# Tuning an antibody against a Marinobacter antitoxin domain

Target sequence: MKQPDKTLGELQADLVAASQQLFEGDLGAADAWLNRPLRAIGYERPVDCMESAESVRKMLDVIGRLEHGVFN

Starting antibody Fv: VH: QVQLQQPGTELVNPGASLKMSCKTSGYTITSFSTHWVKQTPGQGLEWIGAINAKKDETSYSQKFKGKATLTTDTSSSTAYMQLSSLTSEDSAVYYCARDTFFSFQYWGQGTSVTVSS VL: QIVLTQSPSSLAVSVGEKVTLSCKSSQSLLDEYLDEILLAWYQQKSGRSPKLLLHWVSTRASGVPDRFTGSGSGTDFTLTISSVKAEDLAVYYCQQSVETPLTFGGGTKLEIK

Modelled complex:
Amino acid sequence: MKQPDKTLGELQADLVAASQQLFEGDLGAADAWLNRPLRAIGYERPVDCMESAESVRKMLDVIGRLEHGVFN
Amino acid sequence: QVQLQQPGTELVNPGASLKMSCKTSGYTITSFSTHWVKQTPGQGLEWIGAINAKKDETSYSQKFKGKATLTTDTSSSTAYMQLSSLTSEDSAVYYCARDTFFSFQYWGQGTSVTVSS
Amino acid sequence: QIVLTQSPSSLAVSVGEKVTLSCKSSQSLLDEYLDEILLAWYQQKSGRSPKLLLHWVSTRASGVPDRFTGSGSGTDFTLTISSVKAEDLAVYYCQQSVETPLTFGGGTKLEIK
């Protein structure tokens, strides 16, 4: 039996929480990152791709690399 | 406040093992990788390795495989490095550091290890 | 592994002078997934831990004065101090994070006359 996939809403909440953790509560920096074009999603801004579960998963993968660089 | 706290000085005998600590506070130790760096007097900085406590994974510089062992205790928020079979060449300052954005924003104060003859 | 070569090995300058420190890499430091160049600069004062000045070539760490700027591309990188202050007495290290083992340059010692 496969593990249940997260809903889009759960993924969006994960992304907001992960960005706040990466920037250690600096909400301005987290918001700036969410507005910066990201290569992993075709140089689109994260805020413009929140309705795509695929794009949100890619954004979460990028945050993971920024937290654990040598282990990506 | 993010902090990494290390003991300041360790005096050890040749041939012994030493396990040194890096106690973290101000963040969750599983959220970011911990790295270890050696600095000898008059030498530059050498990367020893890193540990990802979230995935329980380690990475070592080839030079330090068999010499250094990295572990964590998440319940005490502490990273450890054990050095085995100590010689005078292991006398150095050892730093722990936290990785974010592929750089070390936070460093411990360093542990000065002296291997006596 | 990636070799970082810093020059000069040491220099002495007067307060107010402009200083440019070089770091040359044996290979590209571009991470193609992130589209970022993974080079950092650290300042280390005697008896102290290294302090991050810049990451990704030119992004200043929090609290680092504007007089510290970074530039470069490919394999050639510079750290510039636009107007040196007495407190800038330190050894400066570059460091790459594009592949393991992570490596540091040999350092440049900056002295103030």
């Amino acid at each position: 039996m496969k593990q249940p996939d997260k809903t889009l809403g759960e993924l969006q909440a994960d992304l907001v929480a992960a960005s706040q953790q990466l920037f250690e509560g600096d909400l301005g920096a987290a918001d700036a990152w969410l507005n910066r074009p990201l290569r992993a999603i075709g140089y689109e801004r994260p805020v413009d791709c929140m309705e795509s579960a695929e794009s949100v998963r890619k954004m979460l993968d990028v945050i993971g690399r920024l937290e654990h660089g040598v282990f990506n | 406040q993010v902090q990494l706290q290390q003991p300041g000085t360790e005096l050890v005998n040749p041939g012994a093992s030493l396990k040194m600590s890096c106690k973290t506070s101000g963040y969750t130790i599983t959220s970011f990788s911990t790295h270890w760096v050696k600095q000898t007097p008059g030498q530059g900085l050498e990367w020893i390795g890193a540990i990802n406590a979230k995935k329980d994974e380690t990475s070592y510089s080839q030079k330090f495989k068999g010499k250094a062992t990295l572990t964590t205790d998440t319940s005490s928020s502490t990273a450890y490095m054990q050095l085995s079979s100590l010689t005078s060449e292991d006398s150095a300052v050892y730093y722990c550091a936290r990785d974010t954005f592929f750089s070390f924003q936070y460093w411990g104060q360093g542990t000065s290890v002296t291997v006596s003859s | 592994q990636i070799v970082l070569t810093q020059s000069p090995s040491s220099l002495a300058v007067s307060v107010g002078e402009k200083v440019t420190l070089s770091c040359k890499s044996s290979q590209s430091l571009l991470d193609e997934y992130l589209d970022e160049i993974l080079l950092a600069w650290y300042q280390q004062k005697s008896g102290r831990s290294p302090k991050l000045l810049l990451h990704w070539v030119s992004t200043r760490a929090s609290g680092v004065p504007d007089r510290f700027t970074g530039s470069g591309s490919g394999t050639d990188f510079t750290l510039t101090i636009s107007s040196v202050k007495a407190e800038d007495l330190a050894v400066y290290y570059c460091q790459q994070s594009v592949e393991t083992p992570l490596t540091f340059g040999g350092g440049t010692k900056l002295e103030i006359k």

The target comes from a *Marinobacter psychrophilus* protein containing an antitoxin Xre/MbcA/ParS-like toxin-binding domain. Heavy-chain residues carry the prefix H:, light-chain residues carry L:, and unprefixed residues belong to the target. Numbering is sequential along each chain.

The site centers on the target's C-terminus, where a helix bearing Arg65, Leu66, Glu67 and His68 runs into a tail of Gly69, Val70 and Phe71. The heavy chain also reaches Gln21 through Glu24, while CDR-L1 extends toward Arg39.

Each round mutates the baseline, the best design so far. All structures and effects on binding are a prediction model's estimates, not measurements.

## Round 1: H:p.Thr100Gly

H:Thr100, in CDR-H3, only grazes Leu22 and Leu66. Computationally, the binder carrying glycine here compares favorably with the starting design and becomes the baseline.

Glycine barely reaches Leu66, while H:Asp99 loses its hydrogen bond to the Gly69 backbone and L:Leu34 stops packing against Leu66. The contacts do not explain the gain, though removing a β-branched side chain may let the loop settle more comfortably.

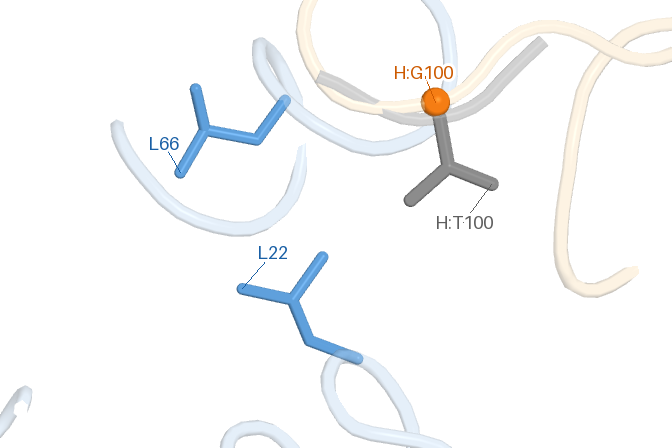
H:p.Thr100Gly beside Leu22 and Leu66, with the old side chain in gray, the new residue in orange and target residues in blue. These views use one predicted model apiece and draw its polar contacts as dashes; only those that persist from model to model count as bonds in the text.

## Round 2: L:p.Leu102Gln

L:Leu102, in CDR-L3, rests against Val70. In simulations of the complex, the glutamine variant is predicted to bind less favorably than the baseline.

Glutamine hardly touches Val70, and H:Ser33 loses a hydrogen bond to the His68 backbone. A polar amide is probably a poor partner for valine's methyl groups.

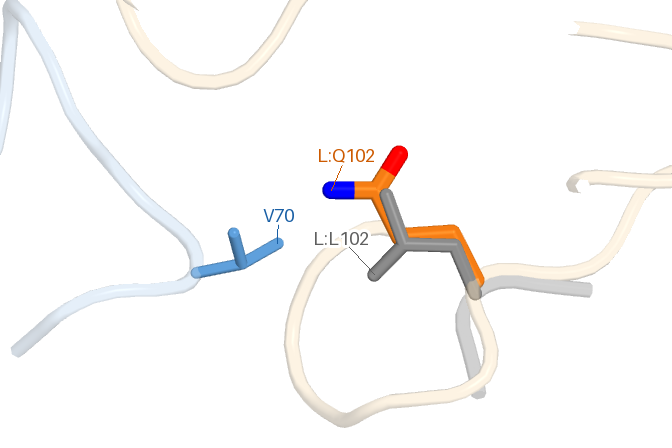
L:p.Leu102Gln next to Val70.

## Round 3: L:p.Glu32Asp and L:p.Leu102Phe

L:Glu32, in CDR-L1, skims Arg39, and L:Leu102 again starts against Val70. Predicted binding under this pair of mutations is impaired.

L:Asp32 hydrogen-bonds to Arg39 through its backbone, and L:Phe102 keeps the Val70 contact. The bond from H:Ser33 to the His68 backbone disappears, although H:Asp99 regains its bond to Gly69. This round cannot say which mutation is responsible.

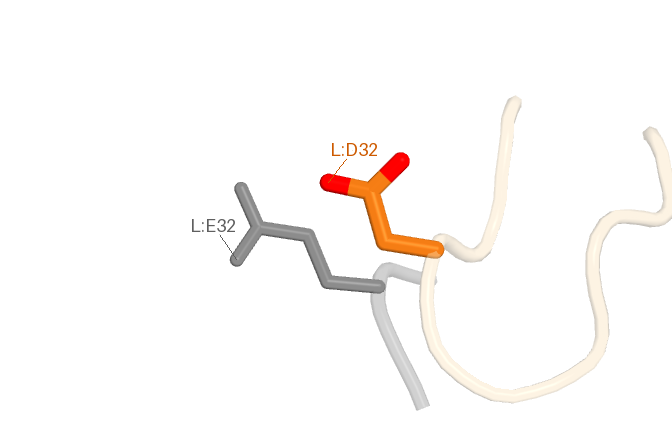
L:p.Glu32Asp, with no target residue close enough to draw.

## Round 4: L:p.Glu32Tyr

Here an aromatic ring replaces the glutamate that sits at the edge of Arg39's reach. The tyrosine variant's computed binding compares unfavorably with the baseline.

Tyrosine packs against Arg39 and hydrogen-bonds to it through both backbone and side chain, so the contacts alone would suggest a gain. Losing a negative charge near the arginine may be part of the cost.

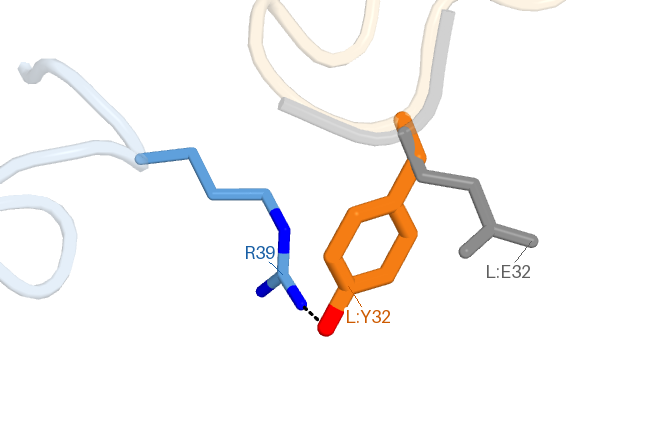
L:p.Glu32Tyr beside Arg39.

## Round 5: L:p.Thr100Tyr

L:Thr100, in CDR-L3, leans on Val70. The tyrosine variant is predicted to bind less favorably than the baseline.

The ring reaches both Val70 and Phe71, but H:Ser33 gives up its bond to the His68 backbone. The extra bulk may nudge the target's tail out of position.

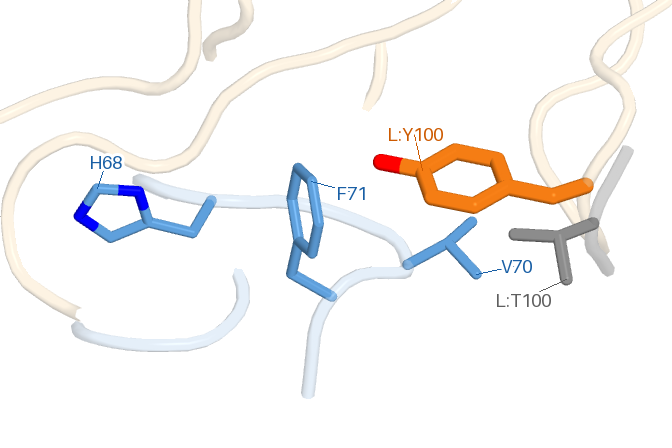
L:p.Thr100Tyr with His68, Val70 and Phe71.

## Round 6: L:p.Glu32Asp

This time L:Glu32, in faint contact with Arg39, is shortened on its own. Modelled binding is impaired.

As in round 3, the backbone bonds to Arg39 and H:Ser33 loses its bond to the His68 backbone. This mutation could therefore account for that earlier result. Aspartate keeps the charge, so charge alone cannot explain the preference for glutamate; length or loop shape may matter too.

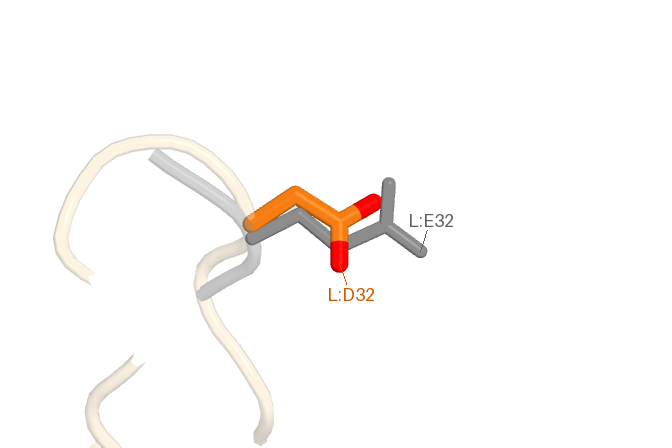
L:p.Glu32Asp, with no target residue near enough to be shown.

## Round 7: H:p.Asn52Pro

H:Asn52, in CDR-H2, lies against His68 and Phe71. Computationally, the binder carrying proline falls far below the baseline.

Proline keeps only the Phe71 contact, and H:Ser33 loses hydrogen bonds to the His68 side chain. New contacts from H:Lys54 to His68 and H:Tyr106 to Glu24 do not compensate. Proline's rigid ring, which cannot donate a hydrogen bond, likely distorts the pocket around the histidine.

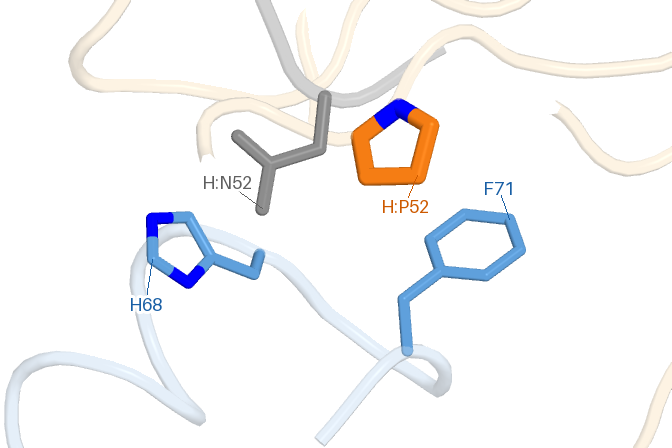
H:p.Asn52Pro beside His68 and Phe71.

## Round 8: H:p.Thr58Asp

H:Thr58, further along CDR-H2, just brushes Phe71. The aspartate variant is expected to bind about as favorably as the baseline and is not kept.

Aspartate is just as distant from Phe71. This position seems peripheral enough to accept a charge.

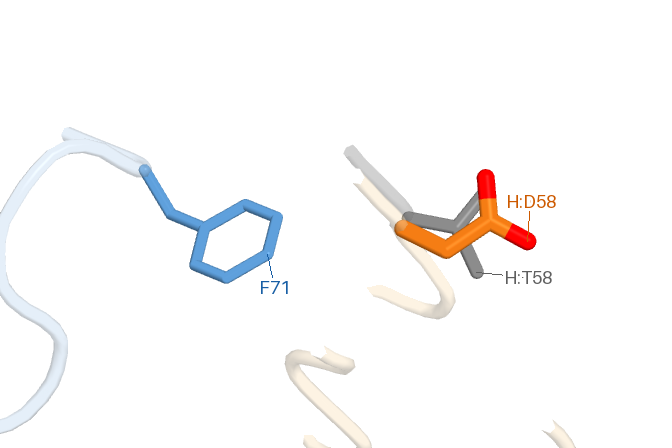
H:p.Thr58Asp near Phe71.

## Round 9: H:p.Phe32Leu and H:p.Asp99Glu

H:Phe32, in CDR-H1, packs against Leu22, Glu24 and Glu67, while H:Asp99, in CDR-H3, only grazes Glu67, His68 and Gly69. Predicted binding under the two mutations is severely impaired.

H:Leu32 retains only Glu67, and H:Glu99 hydrogen-bonds to the Gly69 backbone. Losing a ring that bridges two target segments is a plausible cause, but so is extending an acid near Glu67. The pair leaves this unresolved.

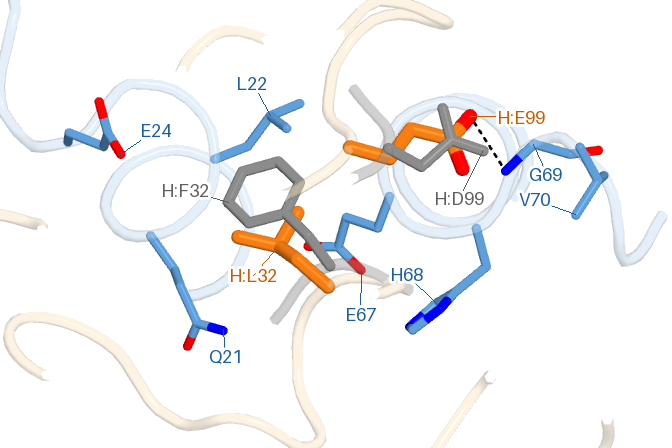
H:p.Phe32Leu and H:p.Asp99Glu among Gln21, Leu22, Glu24 and Glu67 through Val70.

## Round 10: H:p.Asp99Phe

H:Asp99, with its marginal contacts to Glu67, His68 and Gly69, now becomes aromatic. The phenylalanine variant's computed binding compares favorably with the baseline, and the mutation carries forward.

The ring packs against all of those residues, probably covering the end of the helix while removing an acid from a poorly solvated spot. H:Ser33 loses its bond to the His68 backbone here too, so that loss alone is a weak explanation for earlier setbacks.

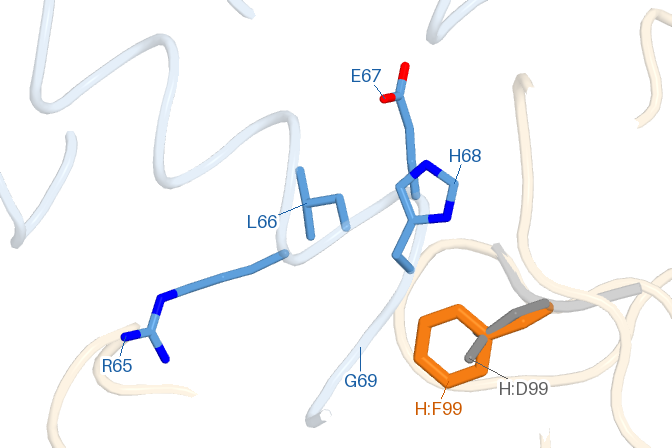
H:p.Asp99Phe alongside Arg65 through Gly69.

## Round 11: H:p.Gly100Lys and H:p.Phe102Glu

In CDR-H3, H:Gly100 scarcely meets Leu66, whereas H:Phe102 lies across Arg65, Leu66 and Gly69. In simulations, the double mutant is predicted to bind about as favorably as the baseline, which stays unchanged.

H:Lys100 packs against Leu22, hydrogen-bonds to its backbone and forms a salt bridge with Glu24. H:Glu102 gives up nearly all of the ring's packing. A gain and a loss may be cancelling, though this round cannot separate the two.

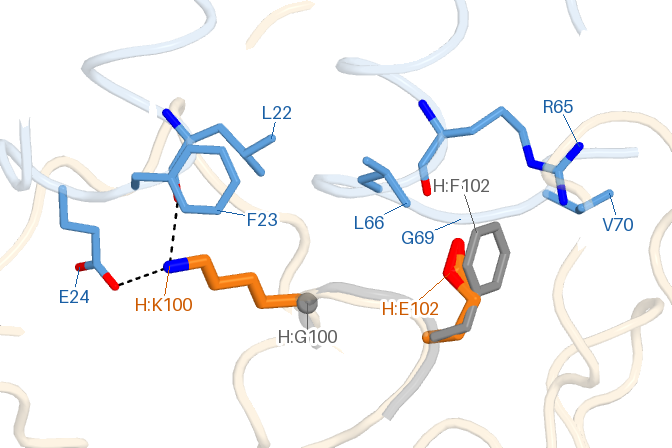
H:p.Gly100Lys and H:p.Phe102Glu with Leu22, Phe23, Glu24, Arg65, Leu66, Gly69 and Val70.

## Round 12: L:p.Glu32Asp and L:p.Tyr33Phe

L:Glu32 still skims Arg39. Its neighbor L:Tyr33 hydrogen-bonds to Asp61 and packs against Val62 and Arg65. Modelled binding under the pair is preserved, and neither mutation is adopted.

L:Phe33 loses the hydrogen bond but keeps the packing and adds Ala40, suggesting that the ring matters more than the hydroxyl. L:Asp32 barely reaches Arg39. Its earlier penalty may be offset, or absent on this newer baseline.

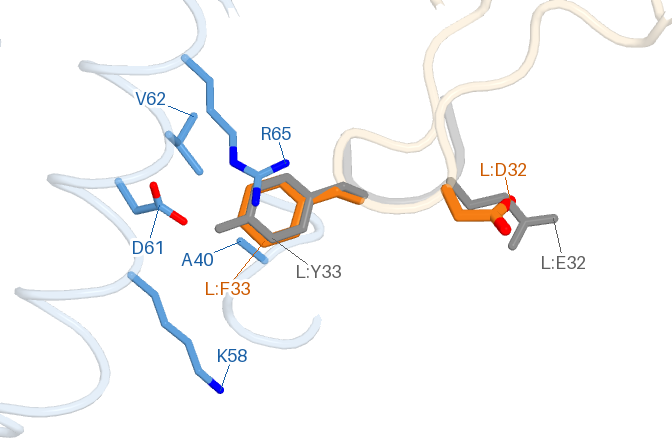
L:p.Glu32Asp and L:p.Tyr33Phe with Ala40, Lys58, Asp61, Val62 and Arg65.

## Round 13: H:p.Phe99Leu

H:Phe99 covers Glu67, His68 and Gly69. Computationally, the binder carrying leucine here compares very unfavorably with the baseline.

Leucine packs only against His68. Both H:Ser33 and H:Asn52 lose hydrogen bonds to that histidine's side chain, and H:Phe32 slips off Glu24. Hydrophobicity alone is apparently insufficient: the broad, flat ring seems to support the surrounding contacts.

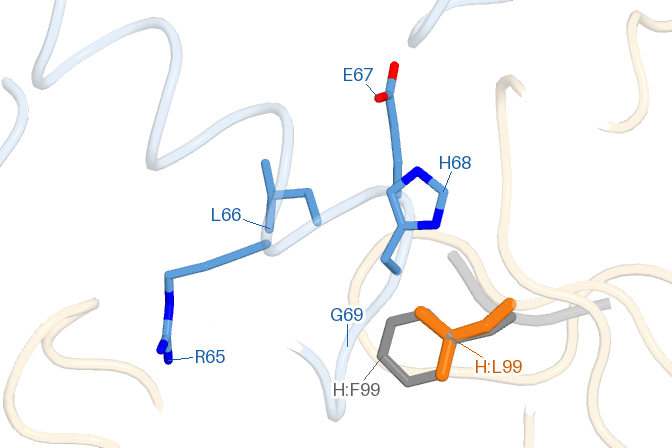
H:p.Phe99Leu alongside Arg65 through Gly69.

## Round 14: H:p.Ser31Leu

H:Ser31, in CDR-H1, packs against Gln21 and hydrogen-bonds to it, while its backbone bonds to His68. The leucine variant is expected to bind about as well as the baseline and is set aside.

Leucine loses the Gln21 hydrogen bond but retains the other contacts. The serine hydroxyl appears dispensable, perhaps because water can satisfy Gln21 equally well.

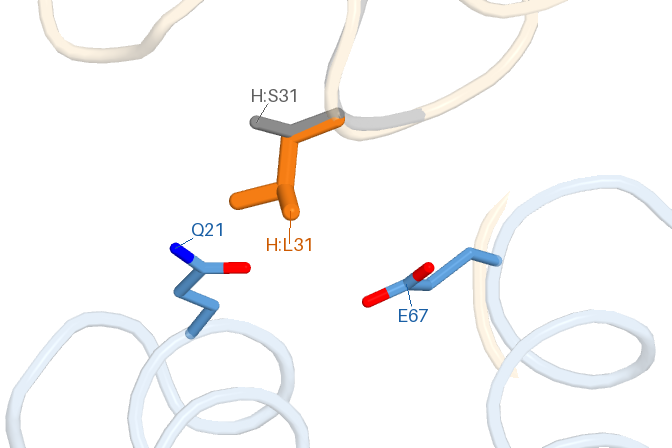
H:p.Ser31Leu near Gln21 and Glu67.

## Round 15: H:p.Ser31Val and L:p.Asp35Leu

H:Ser31 starts with the same contacts to Gln21 and His68. L:Asp35, in CDR-L1, sits against Arg39 and Tyr43 and hydrogen-bonds to the tyrosine. Predicted binding under the pair is improved, and both mutations join the baseline.

H:Val31 keeps the Gln21 packing and the backbone bond to His68, while L:Leu35 packs only against Arg39. Nearby, the H:Thr30 backbone bonds to His68, L:Glu36 settles against Arg39, and L:Tyr33 trades Val62 for Lys58. Both loops may be seated better, but neither mutation can be credited separately.

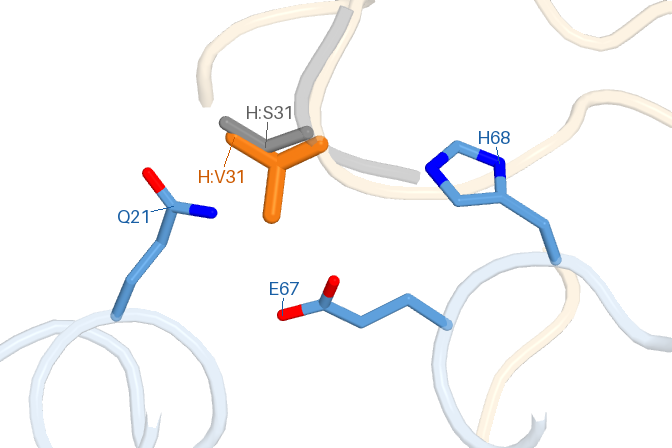
H:p.Ser31Val with Gln21, Glu67 and His68.

## Round 16: L:p.Ser97Leu

L:Ser97, in CDR-L3, makes only glancing contact with Phe71. The leucine variant's computed binding is comparable to the baseline, so serine stays.

Leucine gains no real packing against Phe71, which probably explains why the added hydrophobic surface makes little difference.

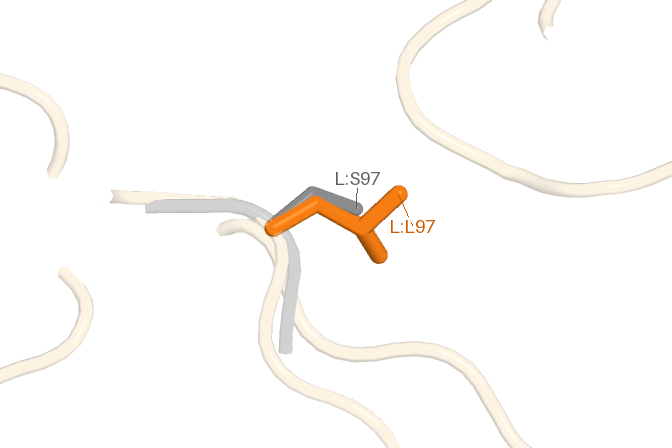
L:p.Ser97Leu, with no target residue close enough to draw.

## What this target wants

The best design comes from round 15 and carries H:p.Ser31Val, H:p.Asp99Phe, H:p.Thr100Gly and L:p.Asp35Leu. Its predicted binding is far better than the starting design's, and its interface is modelled with confidence.

Final design: VH: QVQLQQPGTELVNPGASLKMSCKTSGYTITVFSTHWVKQTPGQGLEWIGAINAKKDETSYSQKFKGKATLTTDTSSSTAYMQLSSLTSEDSAVYYCARFGFFSFQYWGQGTSVTVSS VL: QIVLTQSPSSLAVSVGEKVTLSCKSSQSLLDEYLLEILLAWYQQKSGRSPKLLLHWVSTRASGVPDRFTGSGSGTDFTLTISSVKAEDLAVYYCQQSVETPLTFGGGTKLEIK

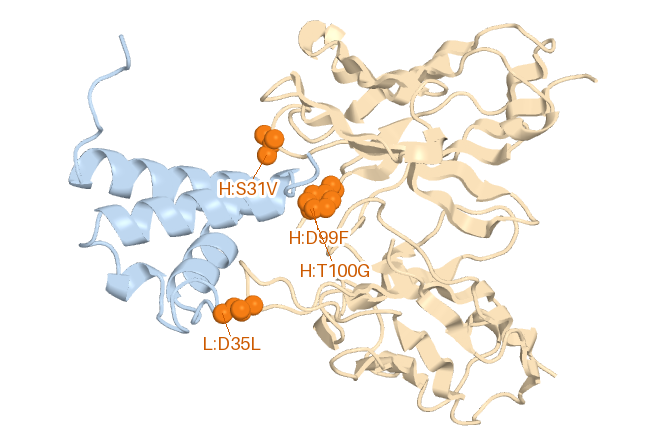
The final complex, with the target in pale blue, the binder in pale orange and side chains that differ from the start as orange spheres.

The predictions favor aromatic cover over the end of the target's last helix. H:Phe99 has the clearest support, outperforming both aspartate and leucine. Around it, H:Phe32, H:Phe101 and H:Phe102 pack against a surface that includes Leu22, Phe23, Leu66 and Glu67. His68 is held by small polar residues, H:Ser33 and H:Asn52, and by the CDR-H1 backbone.

Toward the edges, the models favor glycine over threonine at H:100, a nonpolar L:Leu102 against the tail, and H:Val31 together with L:Leu35. They retain a ring at L:33 and salt bridges from H:Arg98 to Glu24 and from L:Glu36 to Arg39.

They argue against proline at H:52, combining H:Leu32 with H:Glu99, glutamine at L:102, tyrosine at L:100, and replacing L:Glu32 on its own with aspartate or tyrosine. Extra contacts at the rim do not reliably improve predicted binding, so the packing around Glu67, His68 and Gly69 deserves priority.